A binder for this site faces a mixed chemical problem: it must cover exposed phenylalanine and isoleucine side chains on a helix that also carries a negative glutamate and a positive arginine and lysine. The target is a CheY chemotaxis protein or CheY-like receiver domain from Sphingobacteriaceae.

Target sequence: MLLEKLNTVLCVNDNEITLFILKRTISKANFAEQIVEKKDGNEAFRYCQQLVDKGEYLNGNYPKVIFLDLQMPVLDGWEFMDQFTTRIWPFFKETKIVITSQSVDQSDILRAEKYPFVIDFLKHPISVNYLLQLHGALMKEYNLHNCPE

Starting minibinder, 82 residues: NYSEELKKNIKRLKLLLKYLKGDKDPAAKELKKQMRVMIKEAEKLKGRKSFSPFIKAKMKELAEKADKLIDEVIEEIVKEAQ

A model of the two together, with the target as the first chain:
């Protein structure tokens, strides 16, 4: 049961209807307080970099989940993850990336598994049930980190 | 502003119709029919004076119905992908 929403999630996709479907599904699941939308990897990277530069990550003010499309103009999802690995990940320690794609290719799955913050690779659209399961898994992980001893 | 909300929801319905093009599932076919009716109803209000109390009420009603239909359509889209 999603009584505790994540503070912020980031949705990165250049397709308007795909973003809209994802945003409505996230809202229906009560998954997050805030949904930040970016239409390419460069805009997404600049958003994350700004949070790092301003120290917002020190207050926990950063996306805990990023829903990332791979095929985008300007900076694609792979290029975003490469920049994220070196420039952002050292500060966004709790962030997980869910890759969403029109198709799920085995070679892309194998490539995605090399990124430690990627927790899933899915064909869009994703479901409310998936978000409920993901939330449960994230809360279990957070409870393990917050357990004394 | 209900006039802007209705315009936004109608744009979204048109995008969802495009998304479902060629979908032959009976539930999807019914929803596409409902979306087309909703869009046609909204087109009848285009250019009408939005400050009229009766037109404002109709726009509000239609915007709310469109928002509910959007949710039903998204639920069907997600269900078919399961």
């Amino acid at each position: 049961m999603l009584l505790e929403k994540l503070n912020t999630v980031l949705c990165v996709n250049d397709n308007e209807i795909t973003l809209f479907i994802l945003k409505r599904t996230i809202s229906k699941a009560n998954f997050a307080e805030q949904i930040v939308e970016k239409k390419d990897g460069n805009e997404a990277f600049r958003y994350c970099q700004q949070l790092v530069d301003k120290g917002e990550y020190l207050n926990g003010n950063y996306p805990k989940v990023i829903f990332l499309d791979l095929q985008m103009p300007v900076l694609d999802g792979w290029e975003f993850m490469d920049q994220f690995t070196t420039r952002i990940w050292p500060f966004f320690k709790e962030t997980k990336i869910v890759i969403t794609s029109q198709s799920v290719d085995q070679s892309d799955i194998l490539r995605a598994e090399k990124y430690p913050f990627v927790i899933d690779f899915l064909k869009h659209p994703i479901s409310v049930n998936y978000l409920l399961q993901l939330h449960g898994a994230l809360m279990k992980e957070y409870n393990l980190h917050n357990c004394p001893e | 502003n209900y006039s802007e909300e209705l315009k936004k929801n109608i744009k979204r319905l048109k995008l969802l119709l495009k998304y479902l093009k060629g979908d032959k599932d009976p539930a999807a076919k019914e929803l596409k029919k409902q979306m087309r009716v909703m869009i046609k109803e909204a087109e009848k209000l285009k250019g009408r004076k939005s400050f009229s109390p009766f037109i404002k009420a109709k726009m509000k009603e239609l915007a709310e119905k469109a928002d509910k239909l959007i949710d039903e359509v998204i639920e069907e889209i997600v269900k078919e992908a399961q």

Every structure and outcome here is computed, and none is measured.

What happens with glutamine in place of binder Glu75, which forms a salt bridge from helix 3 to target Lys28?

Prediction: The modelled interface deteriorates, and the binder's placement becomes uncertain. Glutamine has a similar size but no charge, so lost attraction to Lys28 is the likely cause.

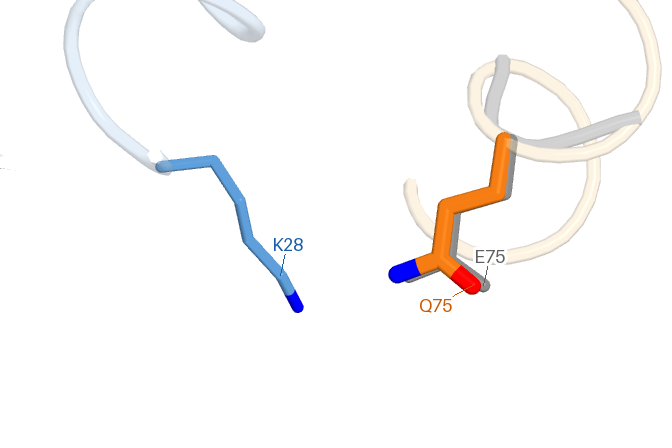
Glutamine (orange) in place of binder Glu75 (gray), with target Lys28 (blue). The close-ups each come from a single predicted structure, whose polar contacts are dashed; the text goes by what most predictions agree on, which may be fewer bonds.

How does glutamate fare in place of Asp71, a helix 3 residue paired with target Arg24?

Prediction: Predicted binding is far weaker than for the starting design, with no reliable bound arrangement. The charge is unchanged, which suggests that the extra methylene spoils the geometry of the pair.

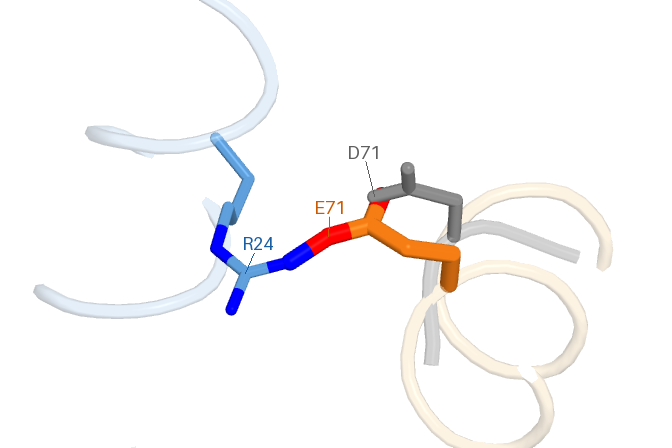
Glutamate in place of binder Asp71, with target Arg24.

Binder Asp67, one turn earlier, also pairs with target Arg24. What does arginine do in its place?

Prediction: The swap is predicted to be very damaging, and the binder cannot be placed with confidence. An attraction has probably become a repulsion between arginines.

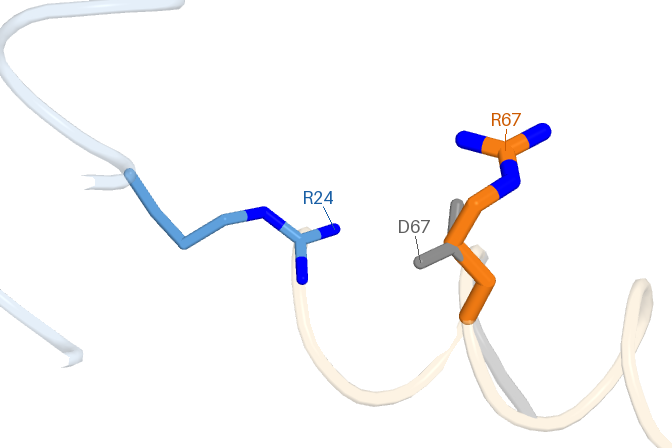
Arginine in place of binder Asp67, laid onto the earlier pose, with target Arg24.

What about histidine in place of the same Asp67?

Prediction: This variant is far inferior to the start by the score, and its docking is unresolved. Histidine is mostly neutral, so losing the carboxylate may be costly even without a charge reversal.

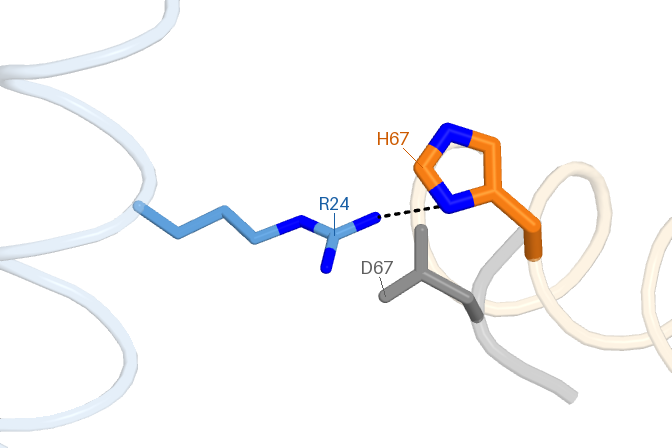
Histidine in place of binder Asp67, with target Arg24.

Binder Lys11 in helix 1 pairs with target Glu16, Ile74 rests against target Phe20, Ile21 and Arg24, and Glu75 pairs with target Lys28. What follows from arginine in place of both Lys11 and Glu75, with leucine in place of Ile74?

Prediction: A much weaker binder is expected, with no dependable pose. Arg75 may repel Lys28, though the swaps cannot be judged separately. The starting design remains the best so far.

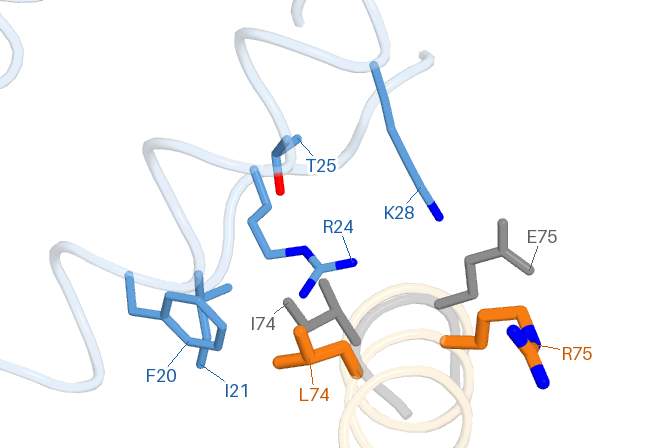
Leucine and arginine in place of binder Ile74 and Glu75, with target Phe20, Ile21, Arg24, Thr25 and Lys28.

What comes of asparagine in place of Gln82, the binder's last residue, which hydrogen bonds to target Ser127?

Prediction: The swap is predicted to be tolerated, with no real gain, and is not kept. The shorter amide only grazes target Pro125 and Ser127, so the hydrogen bond seems to contribute little.

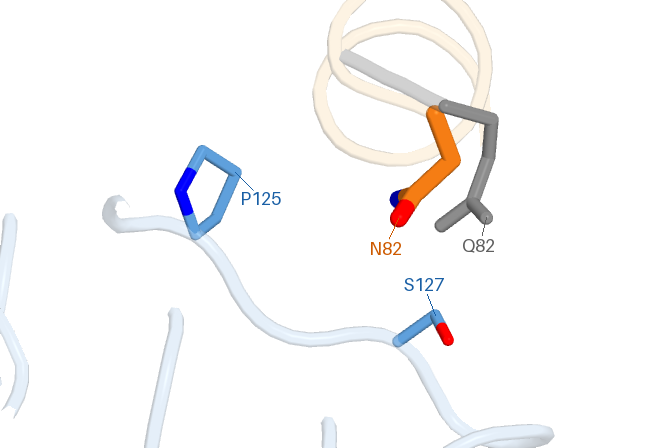
Asparagine in place of binder Gln82, with target Pro125 and Ser127.

Lys56 in helix 3 has no lasting contact with the target. What is the effect of isoleucine in its place?

Prediction: The variant is superior by the score and becomes the best design so far. Ile56 makes no lasting contact either, and binder Gln82 loses its bond to target Ser127, so the contacts do not explain the gain.

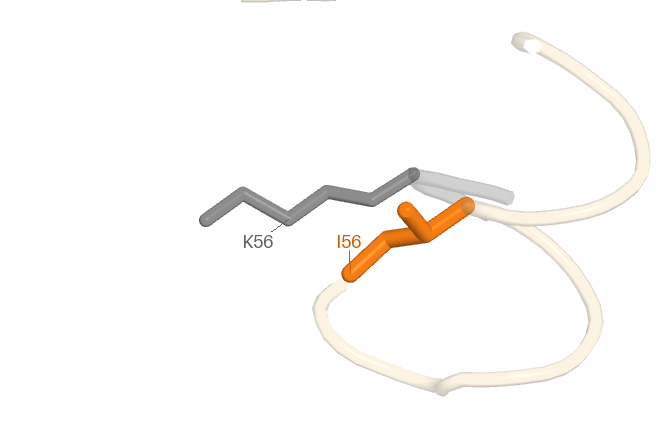
Isoleucine in place of binder Lys56, with no target residue close enough to draw.

And alanine in place of Glu72, another helix 3 residue that does not engage the target?

Prediction: Predicted binding is about the same, and the swap is left behind. Ala72 also stays out of the interface, suggesting that the acids on this helix matter mainly where they have a partner.

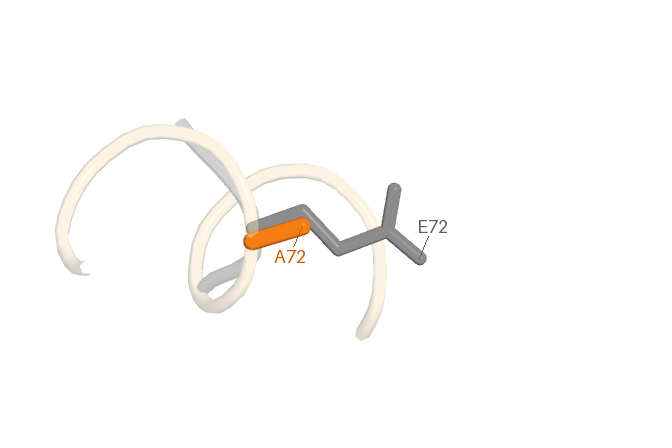
Alanine in place of binder Glu72, with no target residue nearby.

Leu15 in helix 1 lies against target Glu16 and Ile17. How does tryptophan do in its place?

Prediction: It is expected to give a weaker binder than the best design so far, and is not kept. The larger ring retains both contacts and reaches target Phe20, but binder Lys11 loses its salt bridge to Glu16. In this setting, that loss may outweigh the added packing.

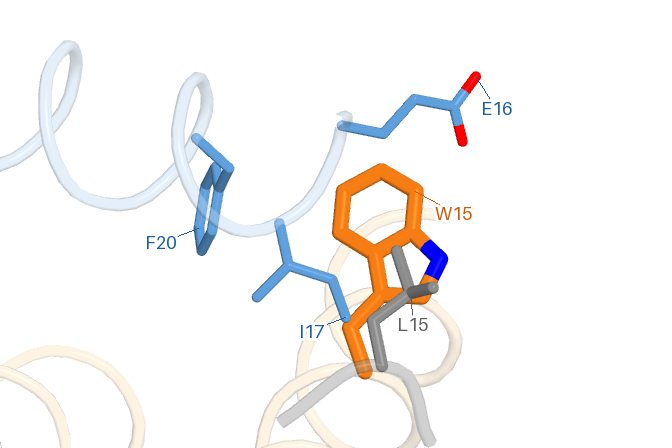
Tryptophan in place of binder Leu15, with target Glu16, Ile17 and Phe20.

What results from proline in place of binder Ile74, which covers target Phe20, Ile21 and Arg24?

Prediction: The modelled interface deteriorates severely, leaving no trustworthy pose, and Ile74 stays. Proline lacks the backbone hydrogen bond donor that a helix needs, so it probably distorts helix 3 while also removing nonpolar bulk.

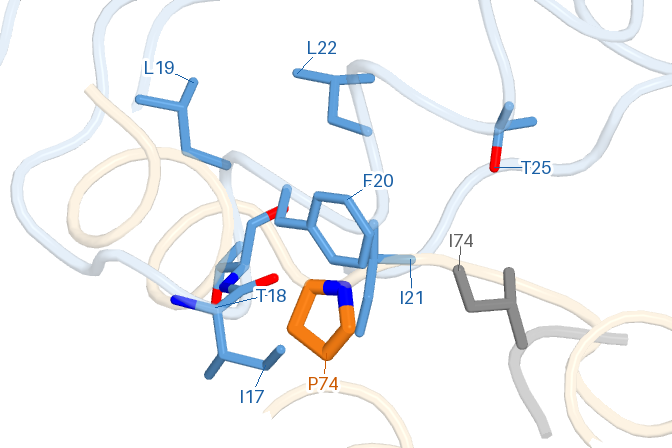
Proline in place of binder Ile74, laid onto the earlier pose, with target residues including Ile17, Phe20 and Ile21.

Binder Lys11 and Asp67 pair with target Glu16 and Arg24 respectively, while Leu15 touches target Glu16 and Ile17. What if histidine takes the place of Lys11, isoleucine of Leu15 and serine of Asp67?

Prediction: The combination is predicted to be highly damaging and is dropped. No clear binding mode emerges. The result fits the earlier losses of Asp67, although the other swaps may contribute.

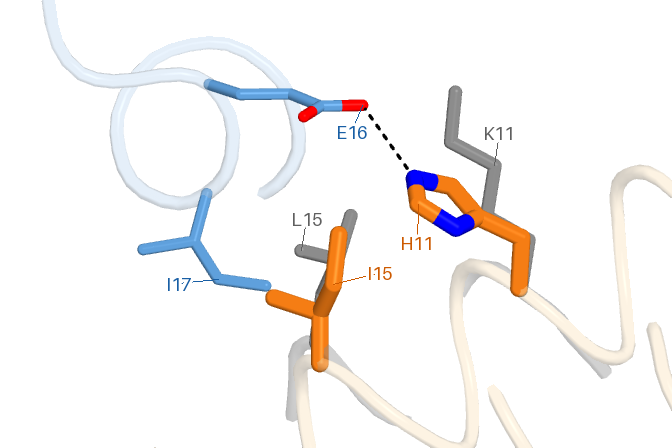
Isoleucine and histidine in place of binder Leu15 and Lys11, with target Glu16 and Ile17.

In helix 1, Arg12 leans on target Phe20 near the like charge of target Arg24, and Leu15 meets target Glu16 and Ile17. Ala27 in helix 2 has no regular target partner. How does a variant fare with aspartate in place of Arg12, tryptophan in place of Leu15 and isoleucine in place of Ala27?

Prediction: The modelled interface improves, and all three swaps are carried forward. Asp12 still touches Phe20 and now forms a salt bridge with Arg24, Trp15 spans Glu16, Ile17 and Phe20, and Ile27 stays off the interface.

The binder also shifts. Its Leu16 and Tyr19 leave target Ile21 and gain Phe20 and Glu16 respectively, its Asp67 gains a bridge to target Lys28, and its Lys11 loses the one to Glu16. Since tryptophan alone is predicted to be damaging, turning repulsion into attraction at position 12 is a plausible explanation, but that swap is not isolated here.

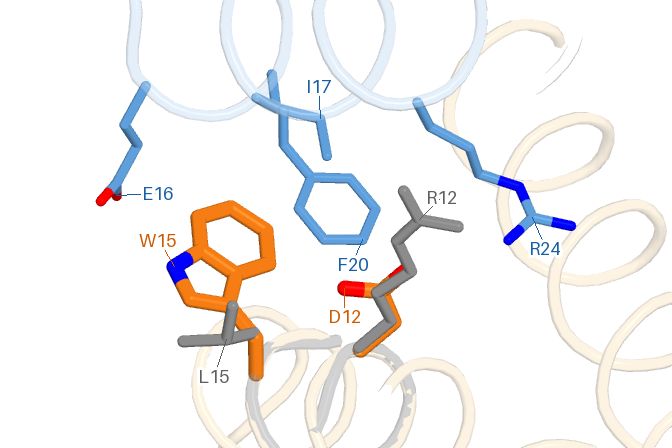
Tryptophan and aspartate in place of binder Leu15 and Arg12, the old binder laid onto the new pose, with target Glu16, Ile17, Phe20 and Arg24.

Leu13 in helix 1, Asp23 in a loop and Leu31 in helix 2 all lack persistent target contacts. What do alanine, serine and glutamine do in their respective places?

Prediction: Together they are predicted to be advantageous, and this becomes the best design so far. None of the new residues engages the target, but binder Asn9 gains a hydrogen bond to target Arg24. A small adjustment of the binder's own packing may be responsible.

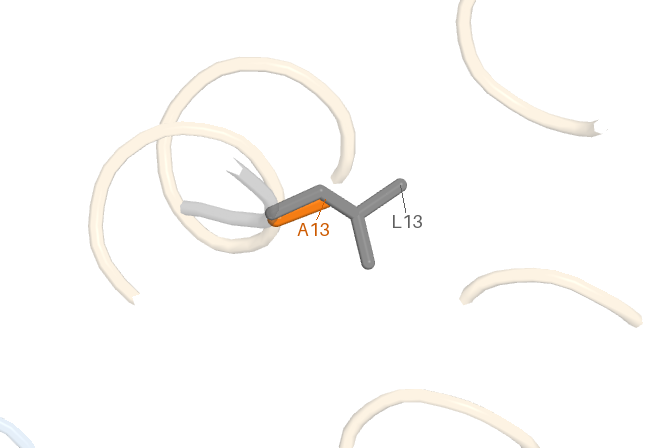
Alanine in place of binder Leu13, with no target residue in range.

Val78 in helix 3 just brushes target Ile21, while Glu5 in helix 1 and Ser52 in a loop lie outside the interface. What about leucine in place of Val78, aspartate in place of Glu5 and threonine in place of Ser52?

Prediction: The variant is roughly level by the score and is not adopted. Leu78 settles against target Ile21 and Pro125, while the other two remain uninvolved. The extra packing may be worth little, or be offset by the other swaps.

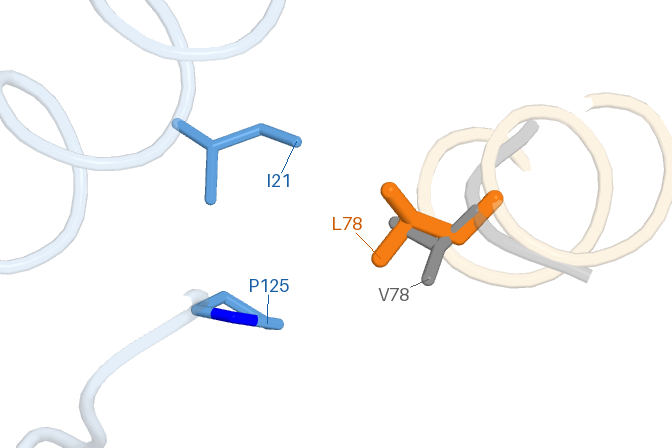
Leucine in place of binder Val78, with target Ile21 and Pro125.

What does threonine alone do in place of that loop residue, Ser52?

Prediction: Predicted binding hardly changes, so serine stays. Neither residue holds a target contact, and the added methyl group appears unimportant.

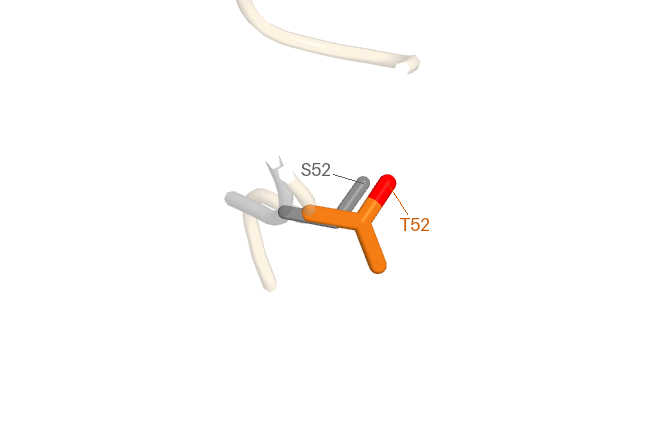
Threonine in place of binder Ser52, with no target residue close by.

Binder Asp12 touches target Phe20 and pairs with target Arg24. What happens with lysine in its place?

Prediction: The variant is expected to be a far weaker binder. Lys12 keeps the Phe20 contact but loses the salt bridge, and the pose moves. Binder Tyr19 and Ile77 reach target Ile21, but binder Asn9 and the Asp67 backbone lose their hydrogen bonds to Arg24, and Asp67 loses its bridge to target Lys28. Like the original arginine, lysine probably repels Arg24, which supports a role for negative charge here.

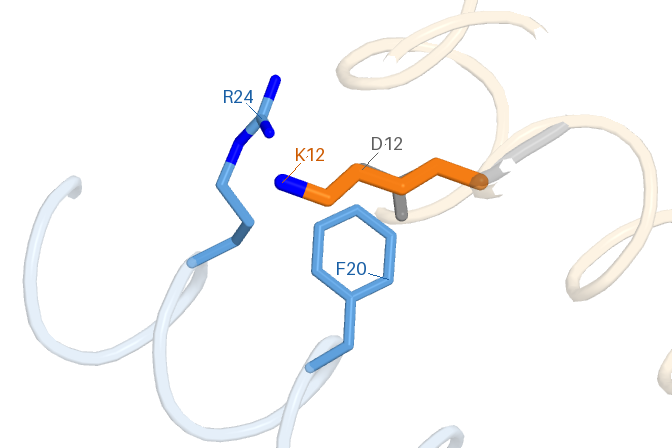
Lysine in place of binder Asp12, the old binder laid onto the new pose, with target Phe20 and Arg24.

Which design comes out best overall?

Prediction: The one carrying Asp12, Ala13, Trp15, Ser23, Ile27, Gln31 and Ile56 is far superior to the start by the score, and its interface is modelled with confidence.

Its sequence: NYSEELKKNIKDAKWLLKYLKGSKDPIAKEQKKQMRVMIKEAEKLKGRKSFSPFIIAKMKELAEKADKLIDEVIEEIVKEAQ

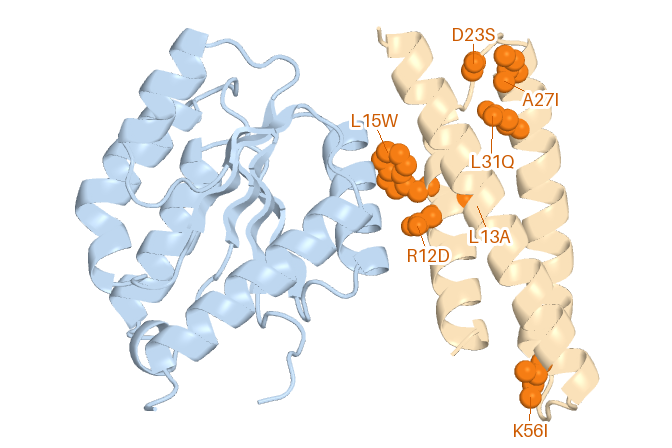
The final complex, with the target pale blue, the binder pale orange and side chains that differ from the start as orange spheres.

What does this target want from a binder?

The predictions favor negative charge around target Arg24 and Lys28. Binder Asp67 and Asp71 pair with both, Asp12 pairs with Arg24, and Asn9 adds a hydrogen bond to it. Beside this network they favor nonpolar cover for target Ile17, Phe20 and Ile21, shared among binder Trp15, Leu16, Tyr19, Ile74 and Ile77, with Ile70 against Arg24. Tryptophan at 15 is favored only in combination with other swaps, and changes outside the interface can also help.

The predictions disfavor positive charge at binder position 12 or 67, histidine at 67, the longer glutamate at 71, proline at 74 and, at least in the starting design, loss of the acid at 75. Contacts toward target Pro125 and Ser127 appear to matter little.